# Designing an antibody Fv against Sodalis glossinidius DsrB

Target, protein DsrB: MKLHNRVTVKTDGGPRREGTILAVEEFSEGVMYLVSLDDYPTGIWFFNELSSPDGIFVEPVVGETQAK

Starting Fv: VH: EVQLLESGGGLVQPGGSLRLSCAASGFKFSRYGMSWVRQAPGKGLEWVSSIIHPKGRTYYADSVKGRFTISRDNSKNTLYLQMNSLRAEDTAVYYCARNSRERGAYTFGMDVWGQGTTVTVSS VL: QAVLTQPASLSASPGASASLTCTLRSGISVGNNDIYWYQQKPGSPPQYLLRYYSDSIKQQGSGVPSRFSGSKDASANAGILLISGLQSEDEADYYCMIVLDNRSVFGGGTKLTVL

Predicted structure:
């Protein structure tokens, strides 16, 4: 996933929220995404942890092309 | 369990410098953002600075920008605040706080606080 | 213009409820902001109570009793902290906070007295 991609973000028990990637930062443990959510546009950082299946919070909207 | 302990406060003259430290224990320090919040005698809370990401995006209140520098040493589980060009209005109790996380999100909520260290700037 | 306005003091009886307000400045919508609440007792550091954005997006602080809850009054552009079943240990200063452009902003605080 890369800058300006449309994504969905895992929530705490509600439906997934849609948003747009504003920034990407890569770490050895995973990738951080700054996401502007449609209902929370100020932006919030999420961390997709590579070593944990339950640690993937940001996913592409269906039909979006993922960056490698 | 989860604990934060500030140190390095003291009496300093205007224009002087001081370095605050915050020792963290009981959690994976590198996985959390951290903040400094101050409280002048008899006054409310004033946010000073935050370091939100593992590799350190930093944010400052306008009142301290250019004079204060937040930093962290993840190998020592320690947060720092370097305070330069101190002024009388910097006199306060300085609290170290851990920023909250919610299911992978780094947020600015402050869910754990230290006991504070007192800085007095007086001639 | 203060970003957040809280009444300086509030009194309520034991067993009653207290409703603490946090009014956002004109031009900043309460609907678009998480409202964070903190309690501070004399001589002690603040403690995190809760965060409220909506009924489906909220968080209770660890160990914070369910009698503390958050809400919003959109017509008043205010966050609300409700404390039901008031106890003497609830006597404290209460601060609200929001985040603007990655900067945290506290309200001036409300001193709650339980008589």
């Amino acid at each position: 996933m890369k800058l300006h991609n449309r994504v969905t973000v895992k929530t705490d028990g509600g439906p997934r929220r849609e948003g747009t990637i504003l920034a990407v930062e890569e770490f050895s443990e995973g990738v951080m995404y700054l996401v502007s959510l449609d209902d929370y546009p100020t932006g919030i950082w999420f961390f997709n942890e590579l070593s944990s299946p339950d640690g993937i919070f940001v996913e592409p909207v269906v039909g979006e092309t993922q960056a490698k | 369990e989860v604990q934060l302990l500030e140190s390095g406060g003291g009496l300093v003259q205007p224009g002087g410098s001081l370095r605050l430290s915050c020792a963290a224990s009981g959690f994976k320090f590198s996985r959390y953002g951290m903040s400094w919040v101050r409280q002048a005698p008899g006054k409310g809370l004033e946010w000073v600075s935050s370091i939100i990401h593992p590799k350190g995006r930093t944010y400052y209140a306008d009142s301290v920008k250019g004079r204060f520098t937040i930093s962290r040493d993840n190998s020592k589980n320690t947060l720092y605040l370097q305070m330069n060009s101190l002024r009388a209005e910097d006199t306060a109790v300085y609290y170290c706080a851990r920023n909250s996380r919610e299911r992978g999100a780094y947020t600015f909520g402050m869910d754990v606080w230290g006991q504070g260290t007192t800085v007095t700037v007086s001639s | 213009q203060a970003v957040l306005t809280q009444p300086a003091s509030l009194s309520a009886s034991p067993g009653a409820s207290a409703s603490l307000t946090c009014t956002l400045r004109s031009g900043i919508s309460v609907g678009n902001n998480d409202i964070y609440w903190y309690q501070q007792k004399p001589g002690s550091p603040p403690q995190y109570l809760l965060r409220y954005y909506s009924d489906s997006i909220k968080q209770q602080g660890s160990g914070v009793p369910s009698r503390f809850s958050g809400s919003k009054d959109a017509s008043a552009n205010a966050g609300i902290l409700l404390i039901s079943g008031l106890q003497s240990e609830d006597e404290a200063d209460y601060y609200c906070m929001i985040v603007l452009d990655n900067r945290s902003v506290f309200g001036g605080g409300t001193k709650l007295t339980v008589l």

The site on DsrB combines strands and loops. The strands supply a largely hydrophobic set of side chains (F27, M32, I44, W45, F46 and F47), along with charged R17, E25 and E49. The loops add K10, T11, D12, E29, L37, D39, Y40, P41 and F57.

Binder residues carry a VH or VL prefix, and residues without one belong to the target. Numbering is sequential along each chain. Each candidate is made from and compared with the parent, the best design so far. All structures and binding outcomes here are computed predictions, not laboratory measurements.

## Candidate 1

VH R57S, VH N99K, VH R101I and VH G104H leave predicted binding as poor as the parent's. They remove arginines from CDR-H2 and CDR-H3 and add a lysine and a histidine, but neither this candidate nor the starting Fv can be placed reliably on DsrB.

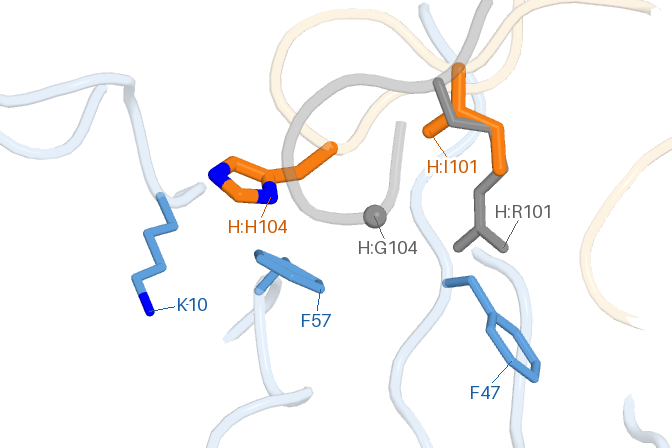
VH G104H and VH R101I are shown with K10, F47 and F57, with old side chains gray, new ones orange and target residues blue. The close-ups each come from a single predicted structure, whose polar contacts are dashed; the text goes by what most predictions agree on, which may be fewer bonds.

## Candidate 2

With VH R31D and VH G104V, computed binding stays equally poor. Reversing a CDR-H1 charge and replacing a flexible CDR-H3 glycine yields no defined interface.

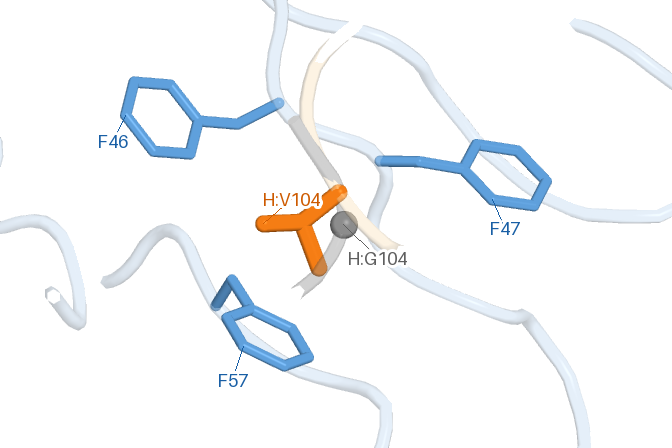
VH G104V appears with target F46, F47 and F57.

## Candidate 3

VL I57F makes no predicted difference to this parent. CDR-L2 gains an aromatic ring, but the Fv's placement remains too uncertain to assign it contacts.

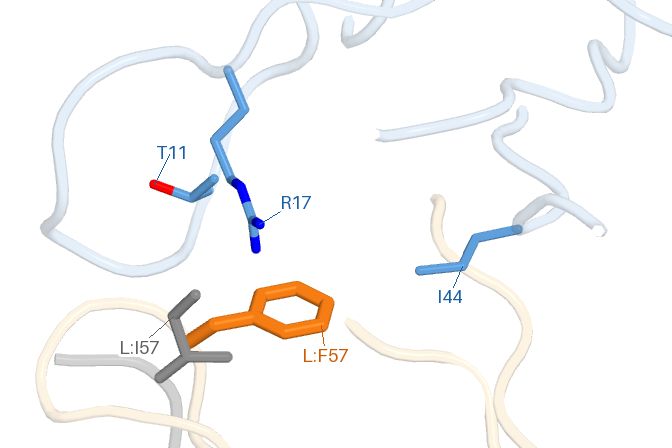
VL I57F is drawn with target T11, R17 and I44.

## Candidate 4

VH K28R fares as poorly as the parent in silico. The swap preserves a positive charge in CDR-H1, and the complex remains unresolved.

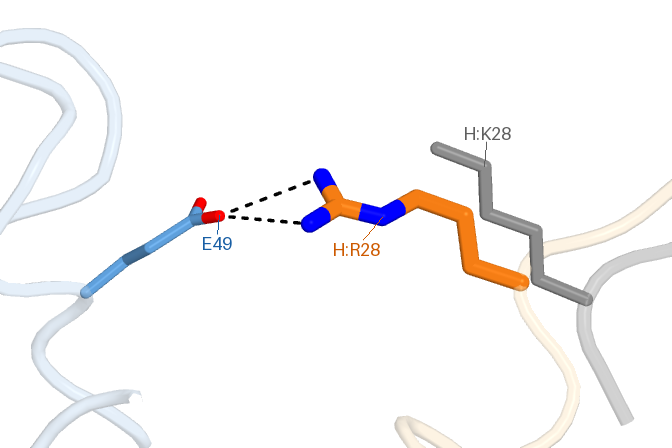
VH K28R is shown with target E49.

## Candidate 5

VH E102D and VH Y106F are expected neither to help nor to hurt. These conservative CDR-H3 mutations shorten an acid and remove a hydroxyl without establishing a binding mode.

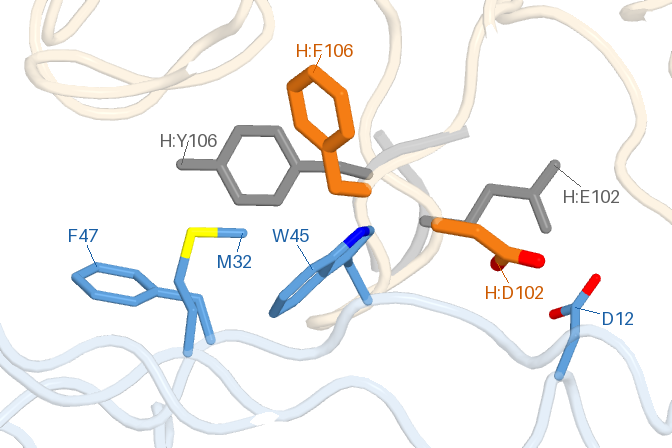
VH Y106F and VH E102D appear with target D12, M32, W45 and F47.

## Candidate 6

VH R31Y, VH H53P, VH R103G and VH Y106F leave computed binding about the same. Despite changes in every VH CDR, no reliable placement emerges, and the starting Fv remains the parent.

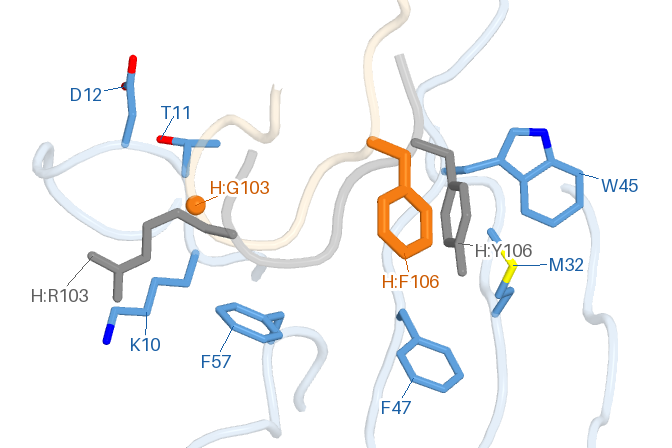
VH Y106F and VH R103G are drawn with target residues including D12, M32, W45 and F47.

## Candidate 7

Pairing VH K28R with VH R103G gives a better predicted binder, which becomes the parent. The Fv now takes a defined position, with the backbone of VH G103 hydrogen bonding to D12. Glycine may give CDR-H3 the room or flexibility to approach that target loop.

VH R28 makes no consistent contact, yet the glycine cannot take sole credit. VH K28R changes nothing alone in candidate 4, and VH R103G brings no gain among the other mutations of candidate 6.

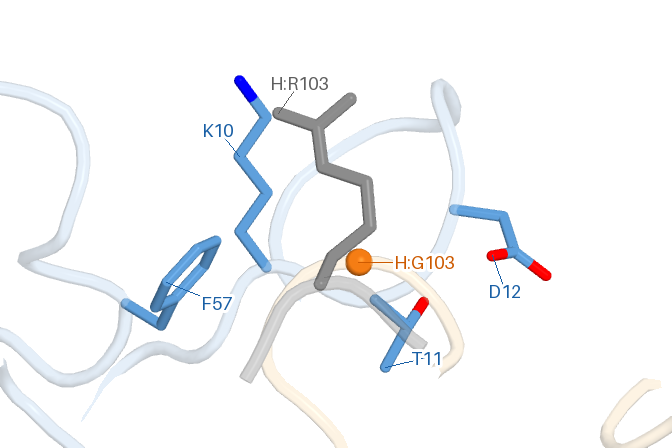
VH R103G is shown with target K10, T11, D12 and F57.

## Candidate 8

VH K55Y, VH R101E, VH E102N and VL S56W together are expected to hurt. In the parent, VH K55 rests against F27, and VL S56 hydrogen bonds to D39 and, through its backbone, to R17. The candidate loses its defined placement. Tryptophan may fit badly in the serine's small polar niche, though the other mutations could also be responsible.

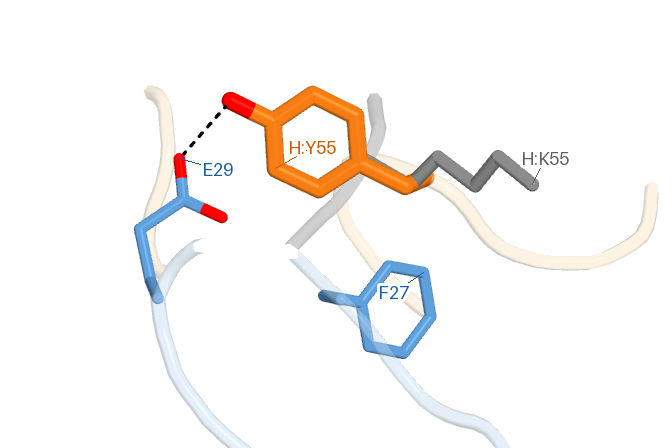
VH K55Y appears with target F27 and E29.

## Candidate 9

With VH P54L, VH R101I, VH E102I and VH A105M, computed binding goes down. VH L54 keeps the proline's contacts with F27 and F47 but loses M32. VH M105 reaches T11 as well as I44 and F46, while the bond from VH G103 to D12 disappears. The longer side chain may displace CDR-H3, and new contacts from VH H53 and VH K55 evidently do not compensate.

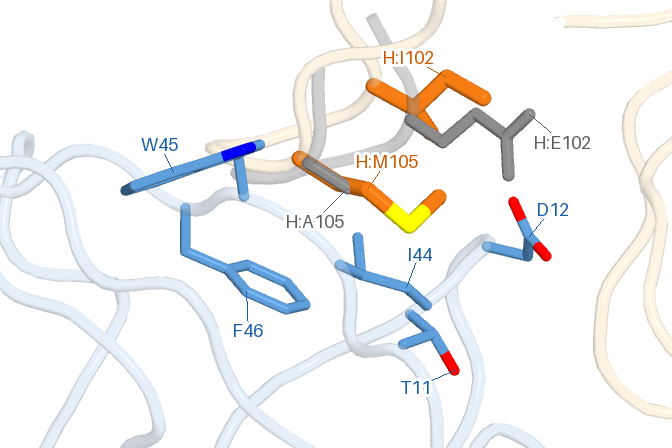
VH A105M and VH E102I are drawn with target T11, D12, I44, W45 and F46.

## Candidate 10

The candidate carrying VH G103N and VH A105W underperforms in silico and has no dependable binding mode. The parent's glycine bonds to D12, and its alanine sits against I44 and F46. Both positions probably lie too close to the target to accept these larger residues, although their effects are not separated.

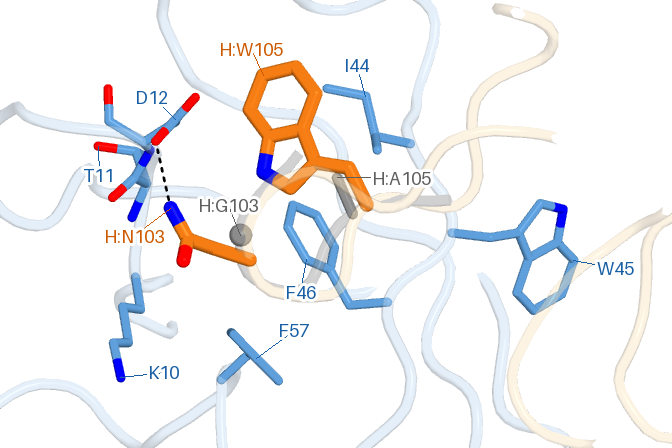
VH G103N and VH A105W are shown with target residues including D12, I44 and F46.

## Candidate 11

VH R31S and VH Y106F perform about like the parent in silico and are not kept. Serine gives up the salt bridge from VH R31 to E49, while VH K55 replaces VH R57 as the salt-bridge partner of E25. VH F106 retains the tyrosine's packing with M32 and F47 and its backbone bond to W45, and adds F46. This suggests that the ring and backbone matter more than the hydroxyl.

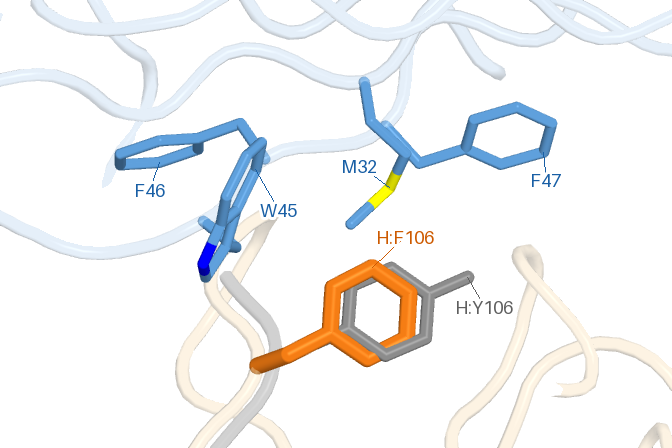
VH Y106F appears with target M32, W45, F46 and F47.

## Candidate 12

VH R31D, VH P54D, VH G103R and VL S56Y make a far poorer predicted binder, with no reliable placement. Several explanations are plausible. One aspartate replaces the positive partner of E49, and the other puts charge where proline meets hydrophobic F27, M32 and F47. The remaining mutations add bulk at small residues that hydrogen bond to the target.

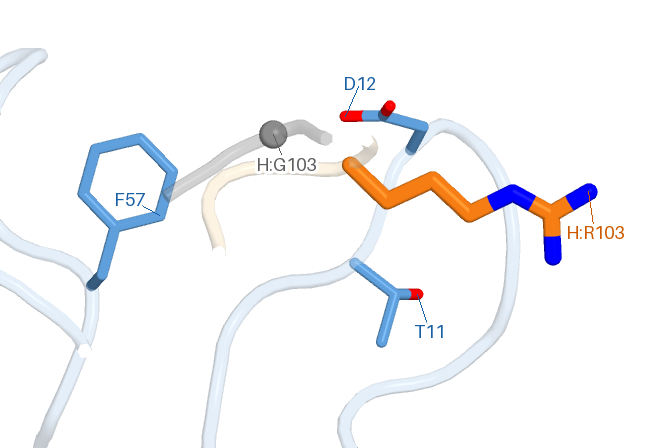
VH G103R is drawn with target T11, D12 and F57.

## Candidate 13

VH A105F with VL R51V is expected to hurt, and the modelled complex becomes uncertain. Framework residue VL R51 only grazes Y40 in the parent, so crowding by phenylalanine at I44 and F46 is a plausible cause. A structural role for the arginine cannot be excluded.

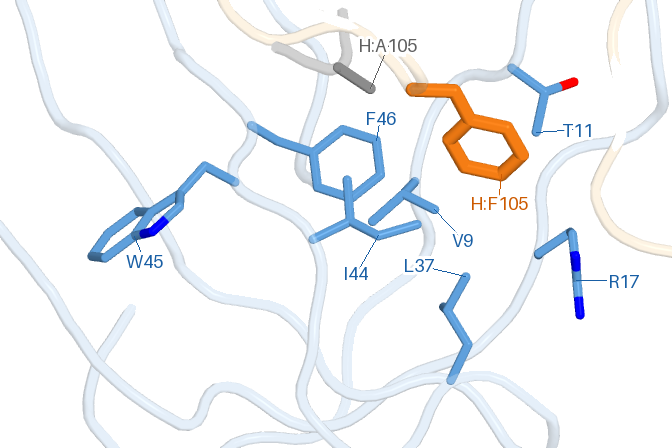
VH A105F is shown with target residues including T11, L37, I44 and F46.

## Candidate 14

With VL I57F alone, computed binding goes up sharply, and this candidate becomes the parent. Isoleucine packs only against Y40, whereas phenylalanine spans T11, R17, L37 and Y40. The broad, flat ring appears to fill this patch better. VH G103 loses its bond to D12, but VH E102 also escapes a close approach to that like charge.

The same mutation does nothing in candidate 3, which suggests that the ring pays off only once the rest of the Fv is seated.

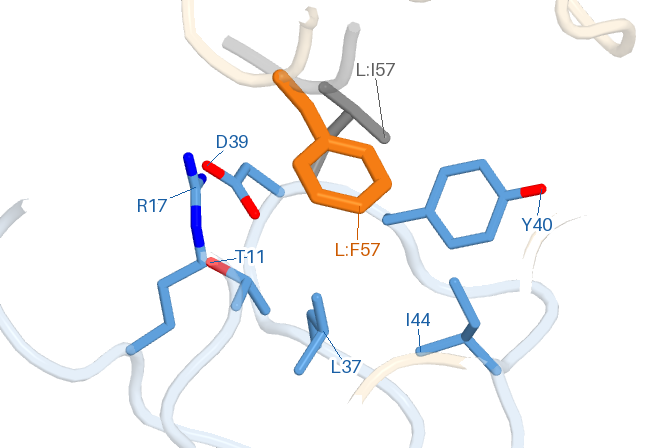
VL I57F appears with target T11, R17, L37, D39, Y40 and I44.

## Candidate 15

The combination of VH R31N, VH R101I, VH E102Q and VL S54K underperforms the new parent in silico. VL K54 gains packing and a hydrogen bond with D39. However, VH N31 drops the salt bridge to E49, VH G104 loses its backbone bond to K10, and VH P54 shifts off M32. Those losses may outweigh the new contacts.

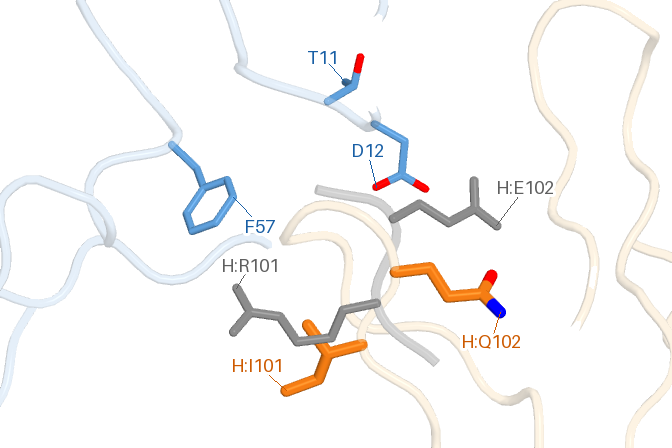
VH E102Q and VH R101I are drawn with target T11, D12 and F57.

## Candidate 16

VH H53P, VH Y106F, VL F57I and VL S104N send computed binding down steeply. The restored VL I57 no longer reaches T11 or L37, while contacts at the other mutated positions are unchanged. VH A105 also leaves I44, VL D34 stops packing against Y40, and VL S56 loses its bond to R17. Given candidate 14, removing the ring is the likeliest cause.

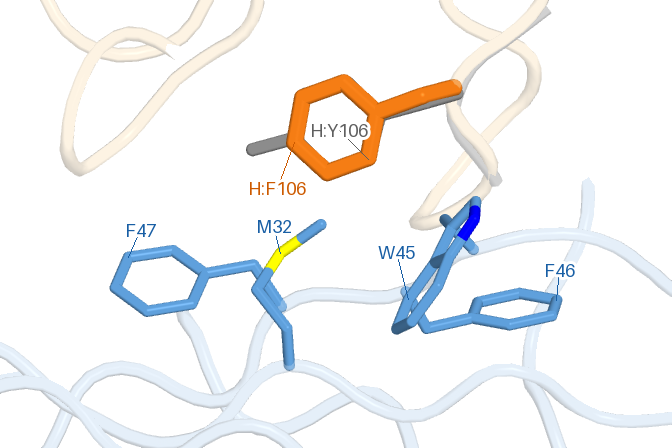
VH Y106F is shown with target M32, W45, F46 and F47.

## Candidate 17

VH R101V, VH E102Q, VH A105W and VL F57K are expected to hurt badly, and no clear interface survives. Lysine replaces the ring with a positive charge that would lie near R17, and tryptophan again enlarges the alanine facing I44 and F46. Either could disrupt the fit.

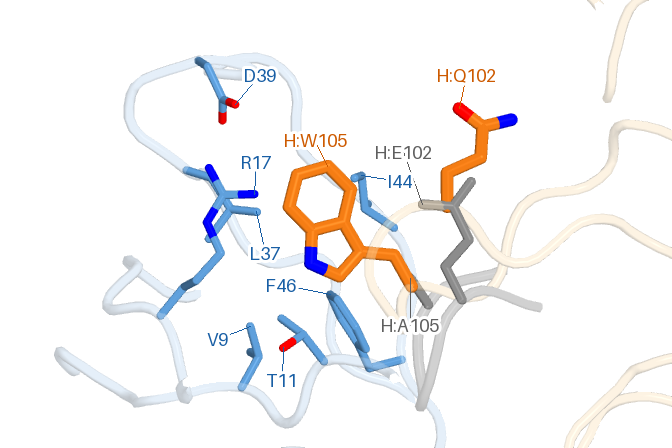
VH A105W and VH E102Q appear with target residues including T11, R17, I44 and F46.

## Candidate 18

VH I52E, VH P54I, VH K55R and VH E102D together slightly outperform the parent in silico and are kept. Where lysine touches only F27, VH R55 lies against F27, M32 and W45 and forms a salt bridge with E25. Its flat, charged end suits an aromatic patch bordered by an acid.

VH I54 keeps F47 and trades M32 for F27 and E29. VH D102 hydrogen bonds to the backbone of D12, though it also sits near that residue's negative charge, and VH G103 regains its bond to D12. VH E52 makes no consistent contact, so its role is unexplained. The small gain cannot be assigned to any one mutation.

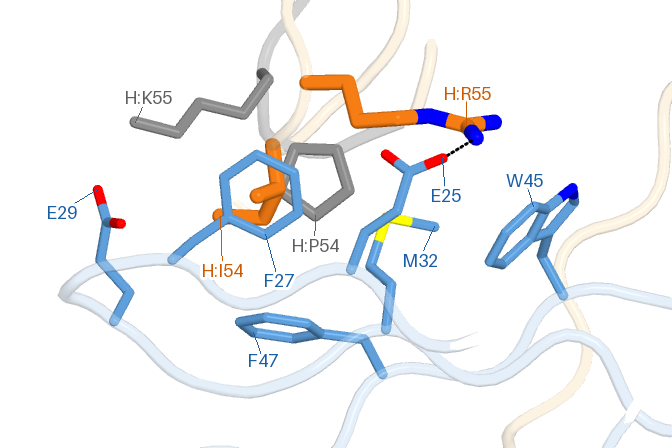
VH K55R and VH P54I are drawn with target E25, F27, E29, M32, W45 and F47.

## The resulting design

Candidate 18 is the best overall and a far better predicted binder than the start. It carries VH K28R, VH I52E, VH P54I, VH K55R, VH E102D, VH R103G and VL I57F.

Final Fv: VH: EVQLLESGGGLVQPGGSLRLSCAASGFRFSRYGMSWVRQAPGKGLEWVSSIEHIRGRTYYADSVKGRFTISRDNSKNTLYLQMNSLRAEDTAVYYCARNSRDGGAYTFGMDVWGQGTTVTVSS VL: QAVLTQPASLSASPGASASLTCTLRSGISVGNNDIYWYQQKPGSPPQYLLRYYSDSFKQQGSGVPSRFSGSKDASANAGILLISGLQSEDEADYYCMIVLDNRSVFGGGTKLTVL

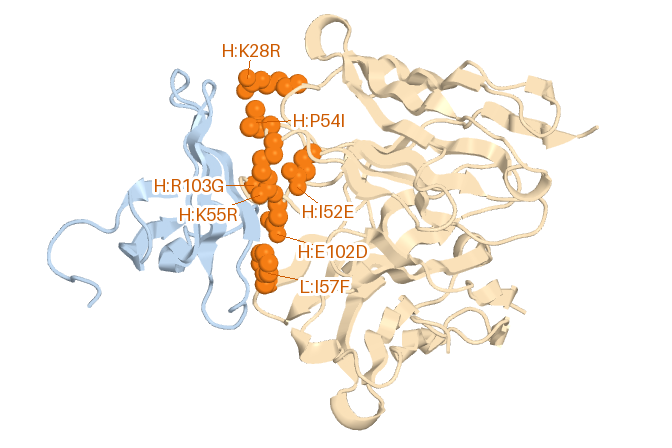
The whole complex shows DsrB in pale blue and the Fv in pale orange, with side chains that differ from the start as orange spheres.

## What DsrB wants from a binder

The predictions most clearly favor an aromatic ring at VL position 57, where phenylalanine finally rests against R17, Y40 and I44. Polar neighbors support it: VL D34 hydrogen bonds to Y40, VL Y53 and VL S54 to D39, and VL S56 to R17.

In CDR-H3 they favor small residues followed by an aromatic one. VH G103, VH G104 and VH Y106 use their backbones to bond with D12, K10 and W45, respectively. VH A105 fits against I44 and F46, and the VH Y106 ring meets F46 and F47.

Positive side chains complement the acids on the strands. VH R55 and VH R57 pair with E25, and VH R28 and VH R31 with E49, although candidate 11 suggests that VH R31 is dispensable. A nonpolar residue at VH position 54 appears to suit F27 and F47.

The predictions argue against removing the VL F57 ring. They also disfavor enlarging VH G103, VH A105 or VL S56, and placing acids at VH positions 31 and 54, though these cautions rest on mutations tested only in combination.